Side-chain swaps in a minibinder against a LAGLIDADG protein

The target was a bacterial homing endonuclease LAGLIDADG domain-containing protein.

Target sequence: MNDSAFDALVSFLAQIPAVEDSFGKGADEAGLWWVKFRIDVQHPLAWQVVQELGHVVNCLSLDERLPTSFYPVSPPPYMNGGPREFLSWVIETKHKDFTPDDLKTWLEGRLPRPVNDELGWLVDDEN

Starting binder sequence: MEEFLERIVEYIEENGEEKLSPEDRLEMKLNIRAIFRNFPNEPDFAVTAASLAIKHFAEKIGAKLTGREIGEFASDLYKEFFEN

Backbone model:
Amino acid sequence: MNDSAFDALVSFLAQIPAVEDSFGKGADEAGLWWVKFRIDVQHPLAWQVVQELGHVVNCLSLDERLPTSFYPVSPPPYMNGGPREFLSWVIETKHKDFTPDDLKTWLEGRLPRPVNDELGWLVDDEN
Amino acid sequence: MEEFLERIVEYIEENGEEKLSPEDRLEMKLNIRAIFRNFPNEPDFAVTAASLAIKHFAEKIGAKLTGREIGEFASDLYKEFFEN
Repeated sequence: MNDSAFDALVSFLAQIPAVEDSFGKGADEAGLWWVKFRIDVQHPLAWQVVQELGHVVNCLSLDERLPTSFYPVSPPPYMNGGPREFLSWVIETKHKDFTPDDLKTWLEGRLPRPVNDELGWLVDDEN
Repeated sequence: MEEFLERIVEYIEENGEEKLSPEDRLEMKLNIRAIFRNFPNEPDFAVTAASLAIKHFAEKIGAKLTGREIGEFASDLYKEFFEN
């Protein structure tokens, strides 16, 4: 999987409030890919963003066939600097046929629209 | 903190098809320690983030735990250990 396969997904994720526009990305030998990024935990929406990403990415993996997980990663000791700047977040897949574009499409249909509208994240919409 | 983390390991292993590998056990504990180190004054956020980490490792060992079950467990355990 080449680097450009992630372009749409990372451009989309960067629009989410609190998500920092600096992405690690890669794939293993089997083609199982991951994207790693930071969420600015001082941002007032960070908690809602983490909760919504967890809900969308993880809940459907239990119900159905989305082979993805979203979870925080403690960096190894080499990242022992400032406490809040070293927690990273990972979305990873366990199924090689599920692509970064698939994840973008799926998130786009389930997160607030547009994702860069901060008011959409504050509202627990009855709809 | 170590007792809190051991209780988490026990919880997911009781519900799993196997035990965590030594590597995964250490990684989960480090992730959760980092979460609480990064959010010392925001326990609700730390518990939520910890729940996501717990779910990831629970799935690795075949535990059939819902996010709600894990979230409730983590919240209750946090209160037991840190809210006196």

All structures and binding effects described here were computed, and none was measured.

The first candidate combined the binder swaps Arg37Glu, in helix 2, and Thr48Ile, in helix 3. Arg37 had no lasting contact with the target, while Thr48 grazed target Trp47 and Gln51. In sum, the prediction was a neutral change, so the starting design remained the incumbent, the best design so far. Ile48 packed against both target residues and Glu37 found no partner, so closer contact brought no evident benefit in this pairing.

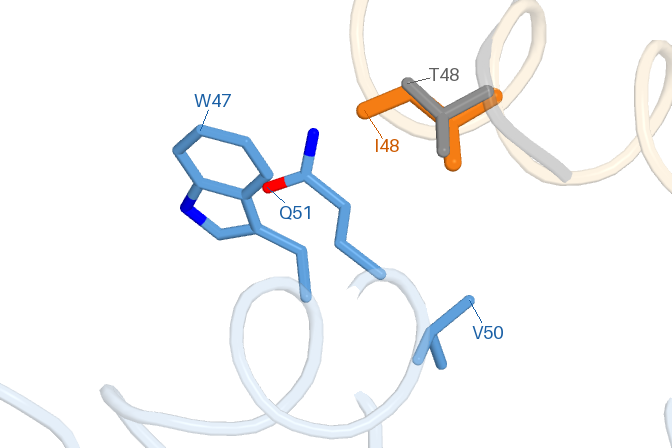
Thr48Ile beside target Trp47, Val50 and Gln51, with the old side chain gray, the new one orange and target residues blue. These views use one predicted model apiece and draw its polar contacts as dashes; some don't hold up in repeat predictions, and the text doesn't count them.

The next candidate paired Thr48Tyr with Lys55His, both in helix 3. Thr48 lay lightly against target Trp47 and Gln51, and Lys55 rested on target Asn58. Predicted binding improved over the incumbent, and both swaps were carried forward. Tyr48 packed against target Trp47, Val50 and Gln51, whereas the binder's His55 only brushed Asn58. The aromatic ring plausibly covered this largely nonpolar patch better than threonine, although this candidate could not apportion the credit.

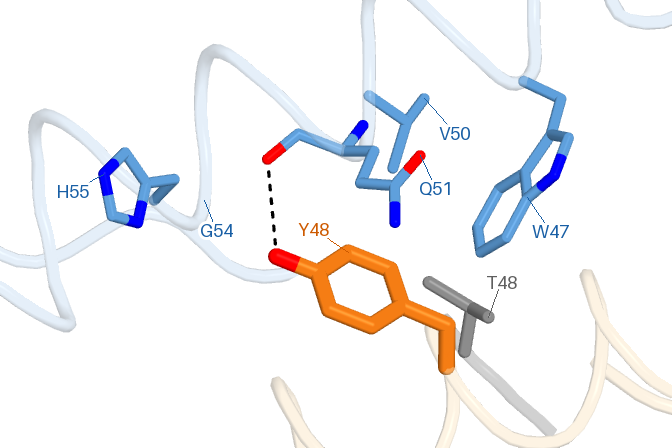
Thr48Tyr with target Trp47, Val50 and Gln51.

Asn38Arg, in helix 2, came with Leu52Gln, in helix 3. Asn38 hydrogen-bonded to the backbone of target Glu85 and touched target Leu87, while Leu52 lay against target Phe70, Tyr71 and Pro72. Carrying these swaps, the binder was predicted to be far weaker than the incumbent. It could not be placed reliably on the target. Burying a polar amide among those rings may have been costly, as may lengthening residue 38.

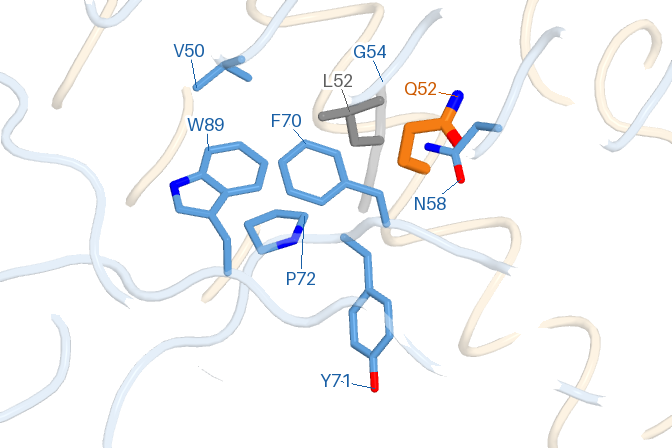
Leu52Gln with target Phe70, Tyr71 and Pro72.

Tyr48Ala removed the binder ring that covered target Trp47, Val50 and Gln51. Following this swap, the binder was expected to bind more weakly. Ala48 reached only Trp47, and the binder shifted on the target. Because this swap stood alone, it supported the inference that tyrosine's broad surface contributed to the earlier gain.

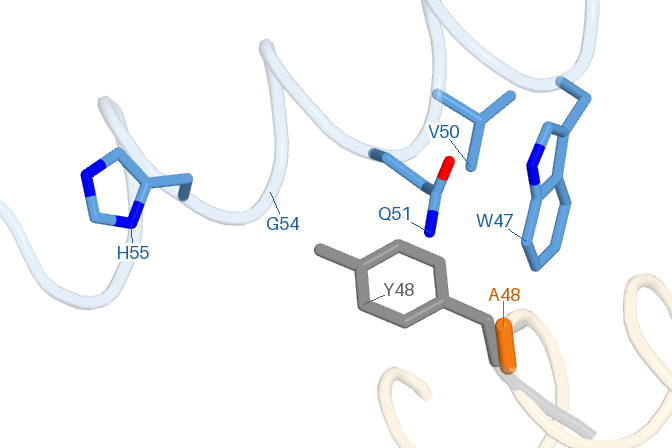
Tyr48Ala beside target Trp47, Val50 and Gln51.

Ile35Val shortened a helix 2 side chain that sat against target Pro72 and Leu87. For this candidate, computed affinity rose, and Val35 joined the incumbent. Valine kept both partners. Elsewhere, binder Asn31 gained a hydrogen bond to the backbone of target Pro72, and binder Ala49 and Ala53 met target Trp89 and Pro72, respectively, although binder Leu52 left Pro72. Removing one carbon probably let the helices settle closer to the target.

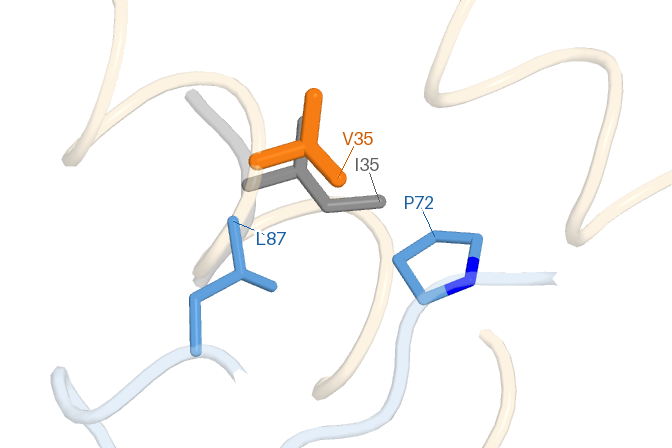
Ile35Val with target Pro72 and Leu87.

Ala53Met lengthened a helix 3 residue whose methyl group touched target Pro72. Against the incumbent, the swap was predicted to leave a poorer binder. Met53 reached target Tyr71 as well as Pro72, but binder Asn31 and Asn38 lost their hydrogen bonds to the target backbone at Pro72 and Glu85. The extra bulk seemed to buy local packing at the expense of the fit along helix 2.

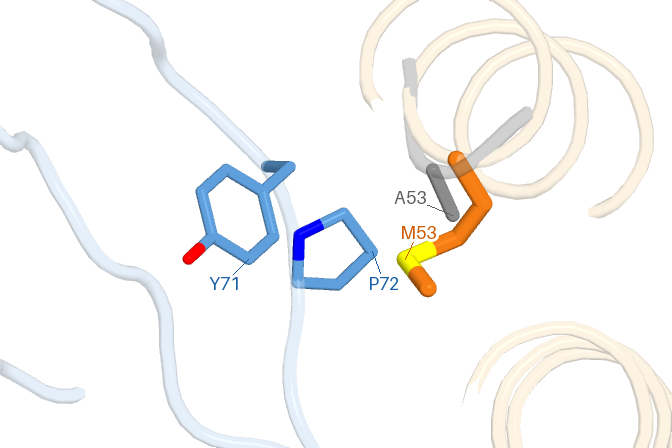
Ala53Met with target Tyr71 and Pro72.

Asn31Trp and Leu52Thr were tried together. From helix 2, Asn31 hydrogen-bonded to the target backbone at Pro72 and Ser74 and packed against target Pro72 and Val73; Leu52 touched target Phe70 and Tyr71. The predicted result was a large setback. No dependable bound arrangement emerged, so crowding by tryptophan and the loss of leucine's nonpolar reach both remained possible causes.

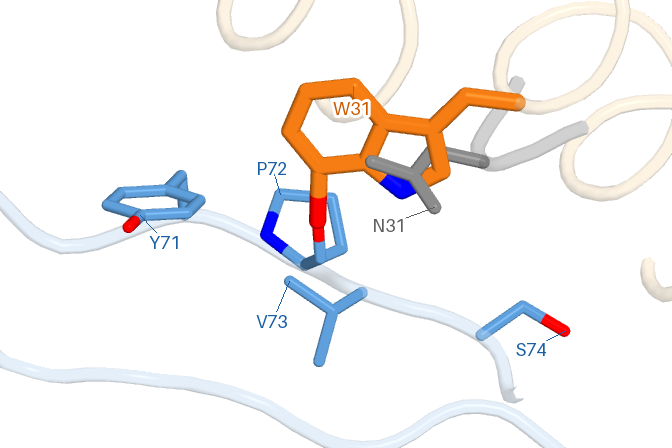
Asn31Trp beside target Tyr71, Pro72, Val73 and Ser74.

Asn31Phe, on its own, replaced the same binder amide that bonded to the backbone of target Pro72 and Ser74. Modelled binding deteriorated sharply versus the incumbent. The binder's placement was again uncertain. A phenyl ring is bulky and lacks the amide's hydrogen-bonding groups, which probably made it a poor match for exposed backbone.

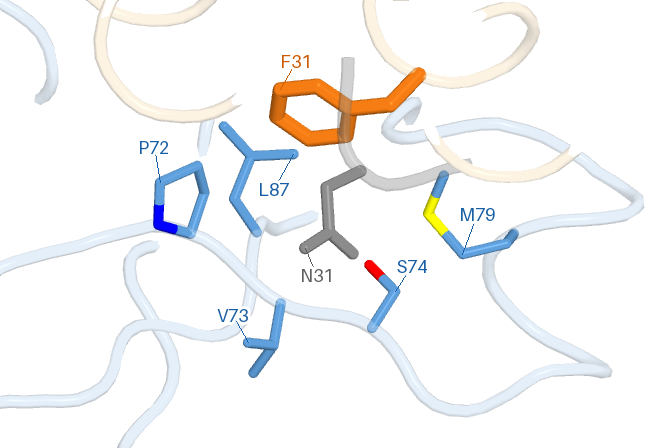
Asn31Phe with target Pro72, Val73 and Ser74.

Asn31Glu put a charged group where the binder's asparagine met target Pro72, Val73 and Ser74. With this swap, the binder was predicted to be about as strong as the incumbent, which kept Asn31. Glu31 hydrogen-bonded to the backbone and side chain of target Ser74 and formed a salt bridge with target Arg84. However, the bond to Pro72 disappeared, as did that from binder Asn38 to target Glu85. The gains and losses apparently cancelled.

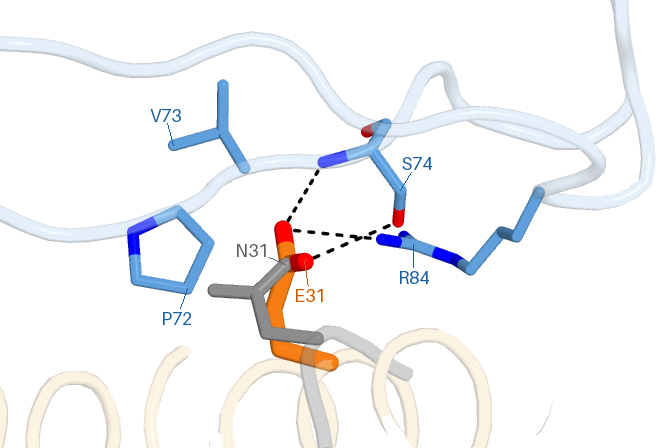
Asn31Glu with target Pro72, Val73, Ser74 and Arg84.

Ala53Trp and His56Phe changed neighbouring turns of helix 3. Ala53 touched target Pro72, and His56 both packed against and hydrogen-bonded to target Tyr71. After these swaps, the binder was expected to bind far more weakly. There was no trustworthy complex to inspect. Tryptophan may have overfilled the space at Pro72, and phenylalanine could not have supplied histidine's hydrogen bond.

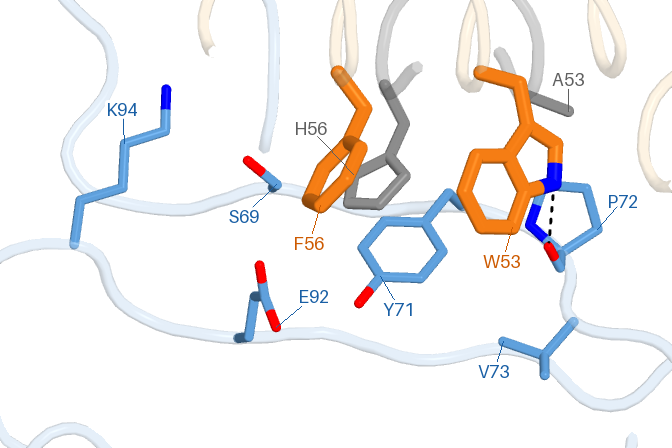
Ala53Trp and His56Phe near target Ser69, Tyr71 and Pro72.

Tyr48His was combined with Glu59Tyr, also in helix 3. Tyr48 covered target Trp47, Val50 and Gln51 and bonded to the Gln51 backbone, while Glu59 formed a salt bridge with target Arg65. Computed affinity stayed about level, and neither swap was kept. His48 retained packing with Trp47 and Gln51, and Tyr59 met target Pro67. A smaller ring may have done much of tyrosine's job, or new contacts may have offset a loss.

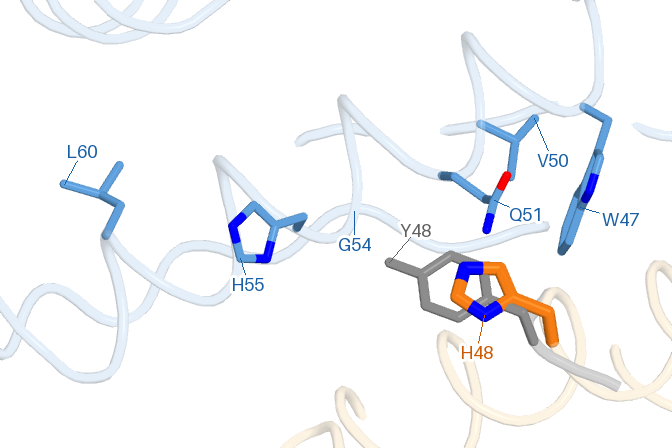
Tyr48His beside target Trp47, Val50 and Gln51.

Gly67Lys added a side chain in helix 4, where glycine just skimmed target Leu60. The swap was predicted to leave binding essentially unchanged, and the incumbent stood. Lys67 packed against Leu60, but the contact perhaps repaid little more than the cost of restraining a flexible chain.

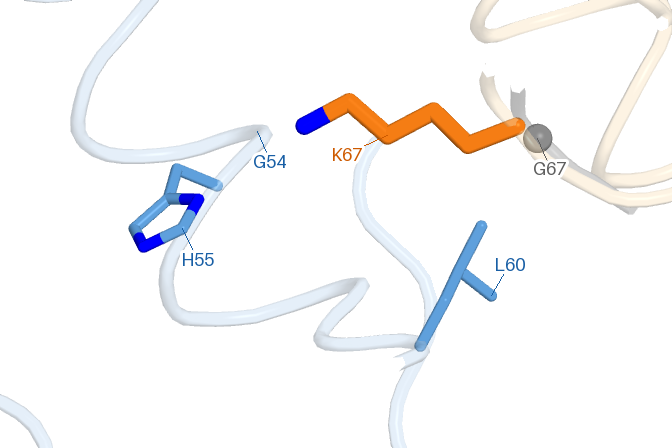
Gly67Lys with target Gly54, His55 and Leu60.

Ala53Trp returned alongside His56Trp, replacing the binder's methyl group at target Pro72 and its hydrogen-bonding ring at target Tyr71. The prediction amounted to a major setback. Both tryptophans packed against Tyr71, and Trp53 also touched Pro72 and bonded to its backbone. Yet the hydrogen bond to Tyr71 vanished, along with those from binder Asn31 to target Pro72 and binder Asn38 to target Glu85. The resemblance to Ala53Met suggested crowding at position 53, though Trp56 could have shared the blame.

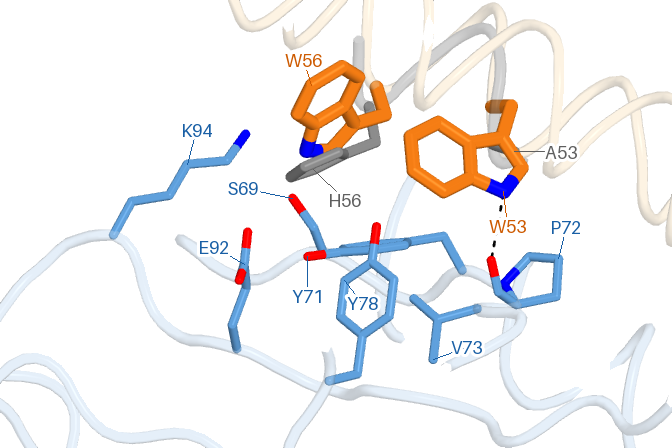
His56Trp and Ala53Trp near target Tyr71, Pro72 and Val73.

Leu52Ala came with His56Met. In the incumbent, Leu52 lay against target Phe70 and Tyr71, and His56 bonded to that same tyrosine. Predicted binding fell far below the incumbent's. Both new residues still touched Tyr71, but the Phe70 contact and histidine's hydrogen bond were gone, as was the bond from binder Tyr48 to target Gln51. Lost nonpolar packing and lost polar pairing could each have contributed.

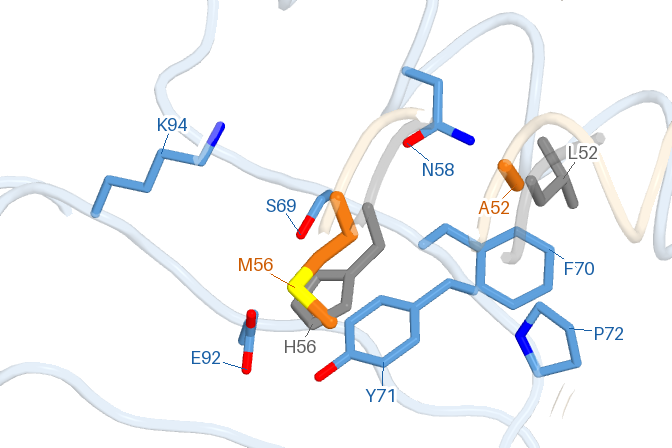
Leu52Ala and His56Met with target Phe70, Tyr71 and Pro72.

Glu59Tyr was next paired with Gly67Arg. Glu59 had its salt bridge to target Arg65, and Gly67 scarcely reached target Leu60. Carrying both swaps, the binder was predicted to differ little from the incumbent, and neither was retained. Tyr59 had no stable partner, while Arg67 leaned on target Asn58. Together with the earlier candidates, this suggested that both positions were peripheral.

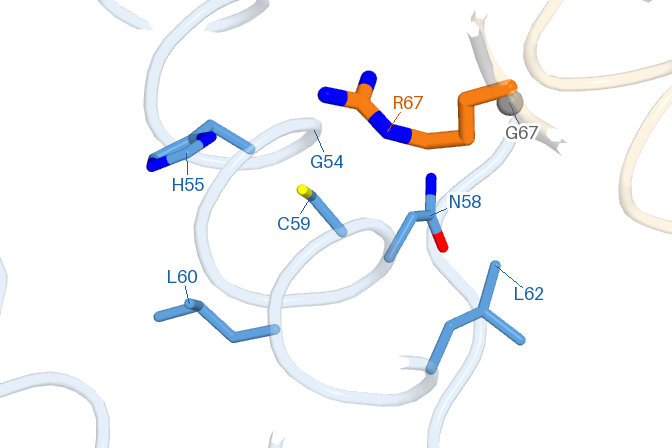
Gly67Arg beside target Asn58 and Leu60.

Val35Trp placed a double ring where the binder's valine met target Pro72 and Leu87. Following this swap, modelled binding was weaker. Trp35 kept those partners, reached target Trp89 and bonded to the backbone of target Val73. The binder shifted, however: its Asn38 traded target Glu85 for Arg84, and its Ala49 and Leu52 lost target Trp89 and Tyr71, respectively. As with isoleucine, a side chain larger than valine seemed to hinder the seating of the helices.

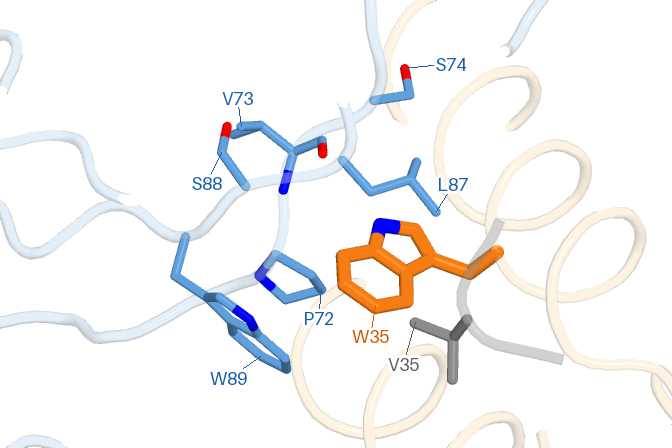
Val35Trp with target Pro72, Val73, Leu87 and Trp89.

Ala49Phe enlarged the helix 3 residue facing target Trp89. For this candidate, predicted affinity fell relative to the incumbent. Phe49 touched target Trp47, Val50 and Trp89, but binder Phe45 and Tyr48 both lost Val50, and Tyr48 lost its bond to target Gln51. The new ring probably displaced neighbours that already served this patch.

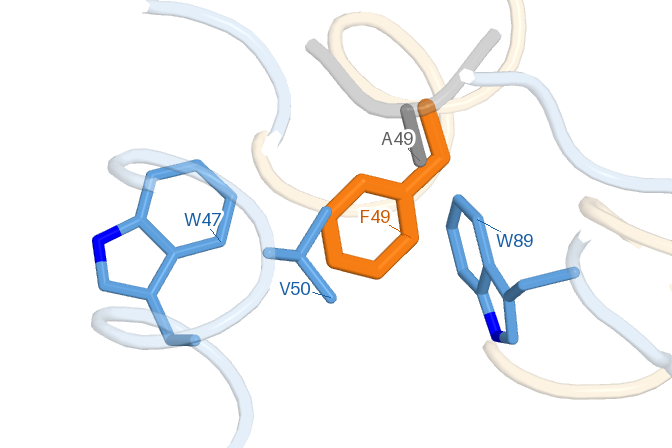
Ala49Phe with target Trp47, Val50 and Trp89.

Phe39Leu altered the binder loop between helices 2 and 3, where phenylalanine rested on target Val41. Against the incumbent, the swap was predicted to give a better binder, and it was kept. Leu39 still touched Val41, and binder Phe45 now did too. The smaller nonpolar side chain may have made room for that nearby ring.

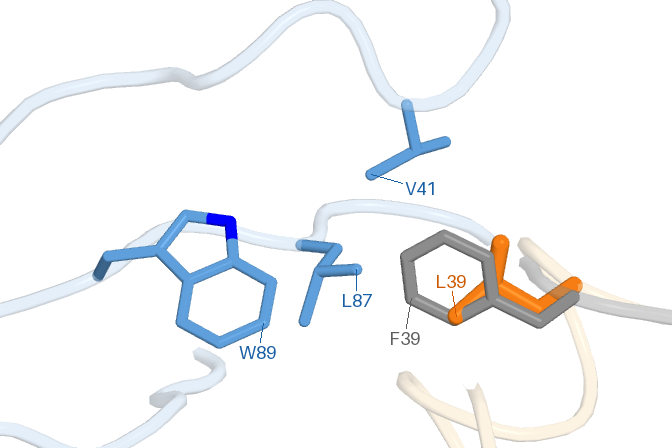
Phe39Leu with target Val41, Leu87 and Trp89.

The best design overall carried Ile35Val, Phe39Leu, Thr48Tyr and Lys55His, and was predicted to bind far better than the start.

Final binder sequence: MEEFLERIVEYIEENGEEKLSPEDRLEMKLNIRAVFRNLPNEPDFAVYAASLAIHHFAEKIGAKLTGREIGEFASDLYKEFFEN

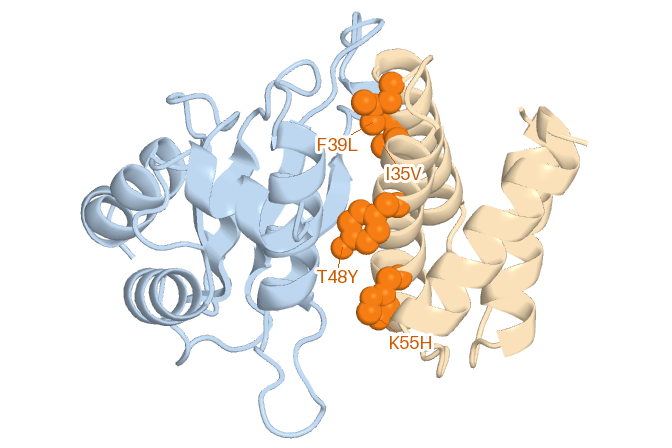
The whole final complex, with the target pale blue, the binder pale orange and side chains that differ from the start as orange spheres.

The predictions favored a binder that laid helix 3 across the target's nonpolar surface. Binder Phe45 and a ring at position 48, tyrosine in the best design, covered the patch around target Trp47 and Val50, while leucine at binder position 39 met target Val41. Binder Leu52 packed against target Phe70 and Tyr71, and binder His56 hydrogen-bonded to target Ser69 and Tyr71. Both looked worth preserving, although they were only ever changed in paired swaps.

Along helix 2, the predictions favored polar side chains able to pair with the target backbone: asparagine or glutamate at binder position 31, near target Ser74, and asparagine at 38, near target Glu85, though the latter was never tested alone. Compact residues suited the close approaches, with valine at binder position 35 and alanine at 49 and 53, while 59 and 67 tolerated the swaps tried. The changes to avoid were aromatic rings at 31, cutting 48 back to alanine, and added bulk at 35, 49 or 53, where new local contacts tended to cost the binder its fit elsewhere.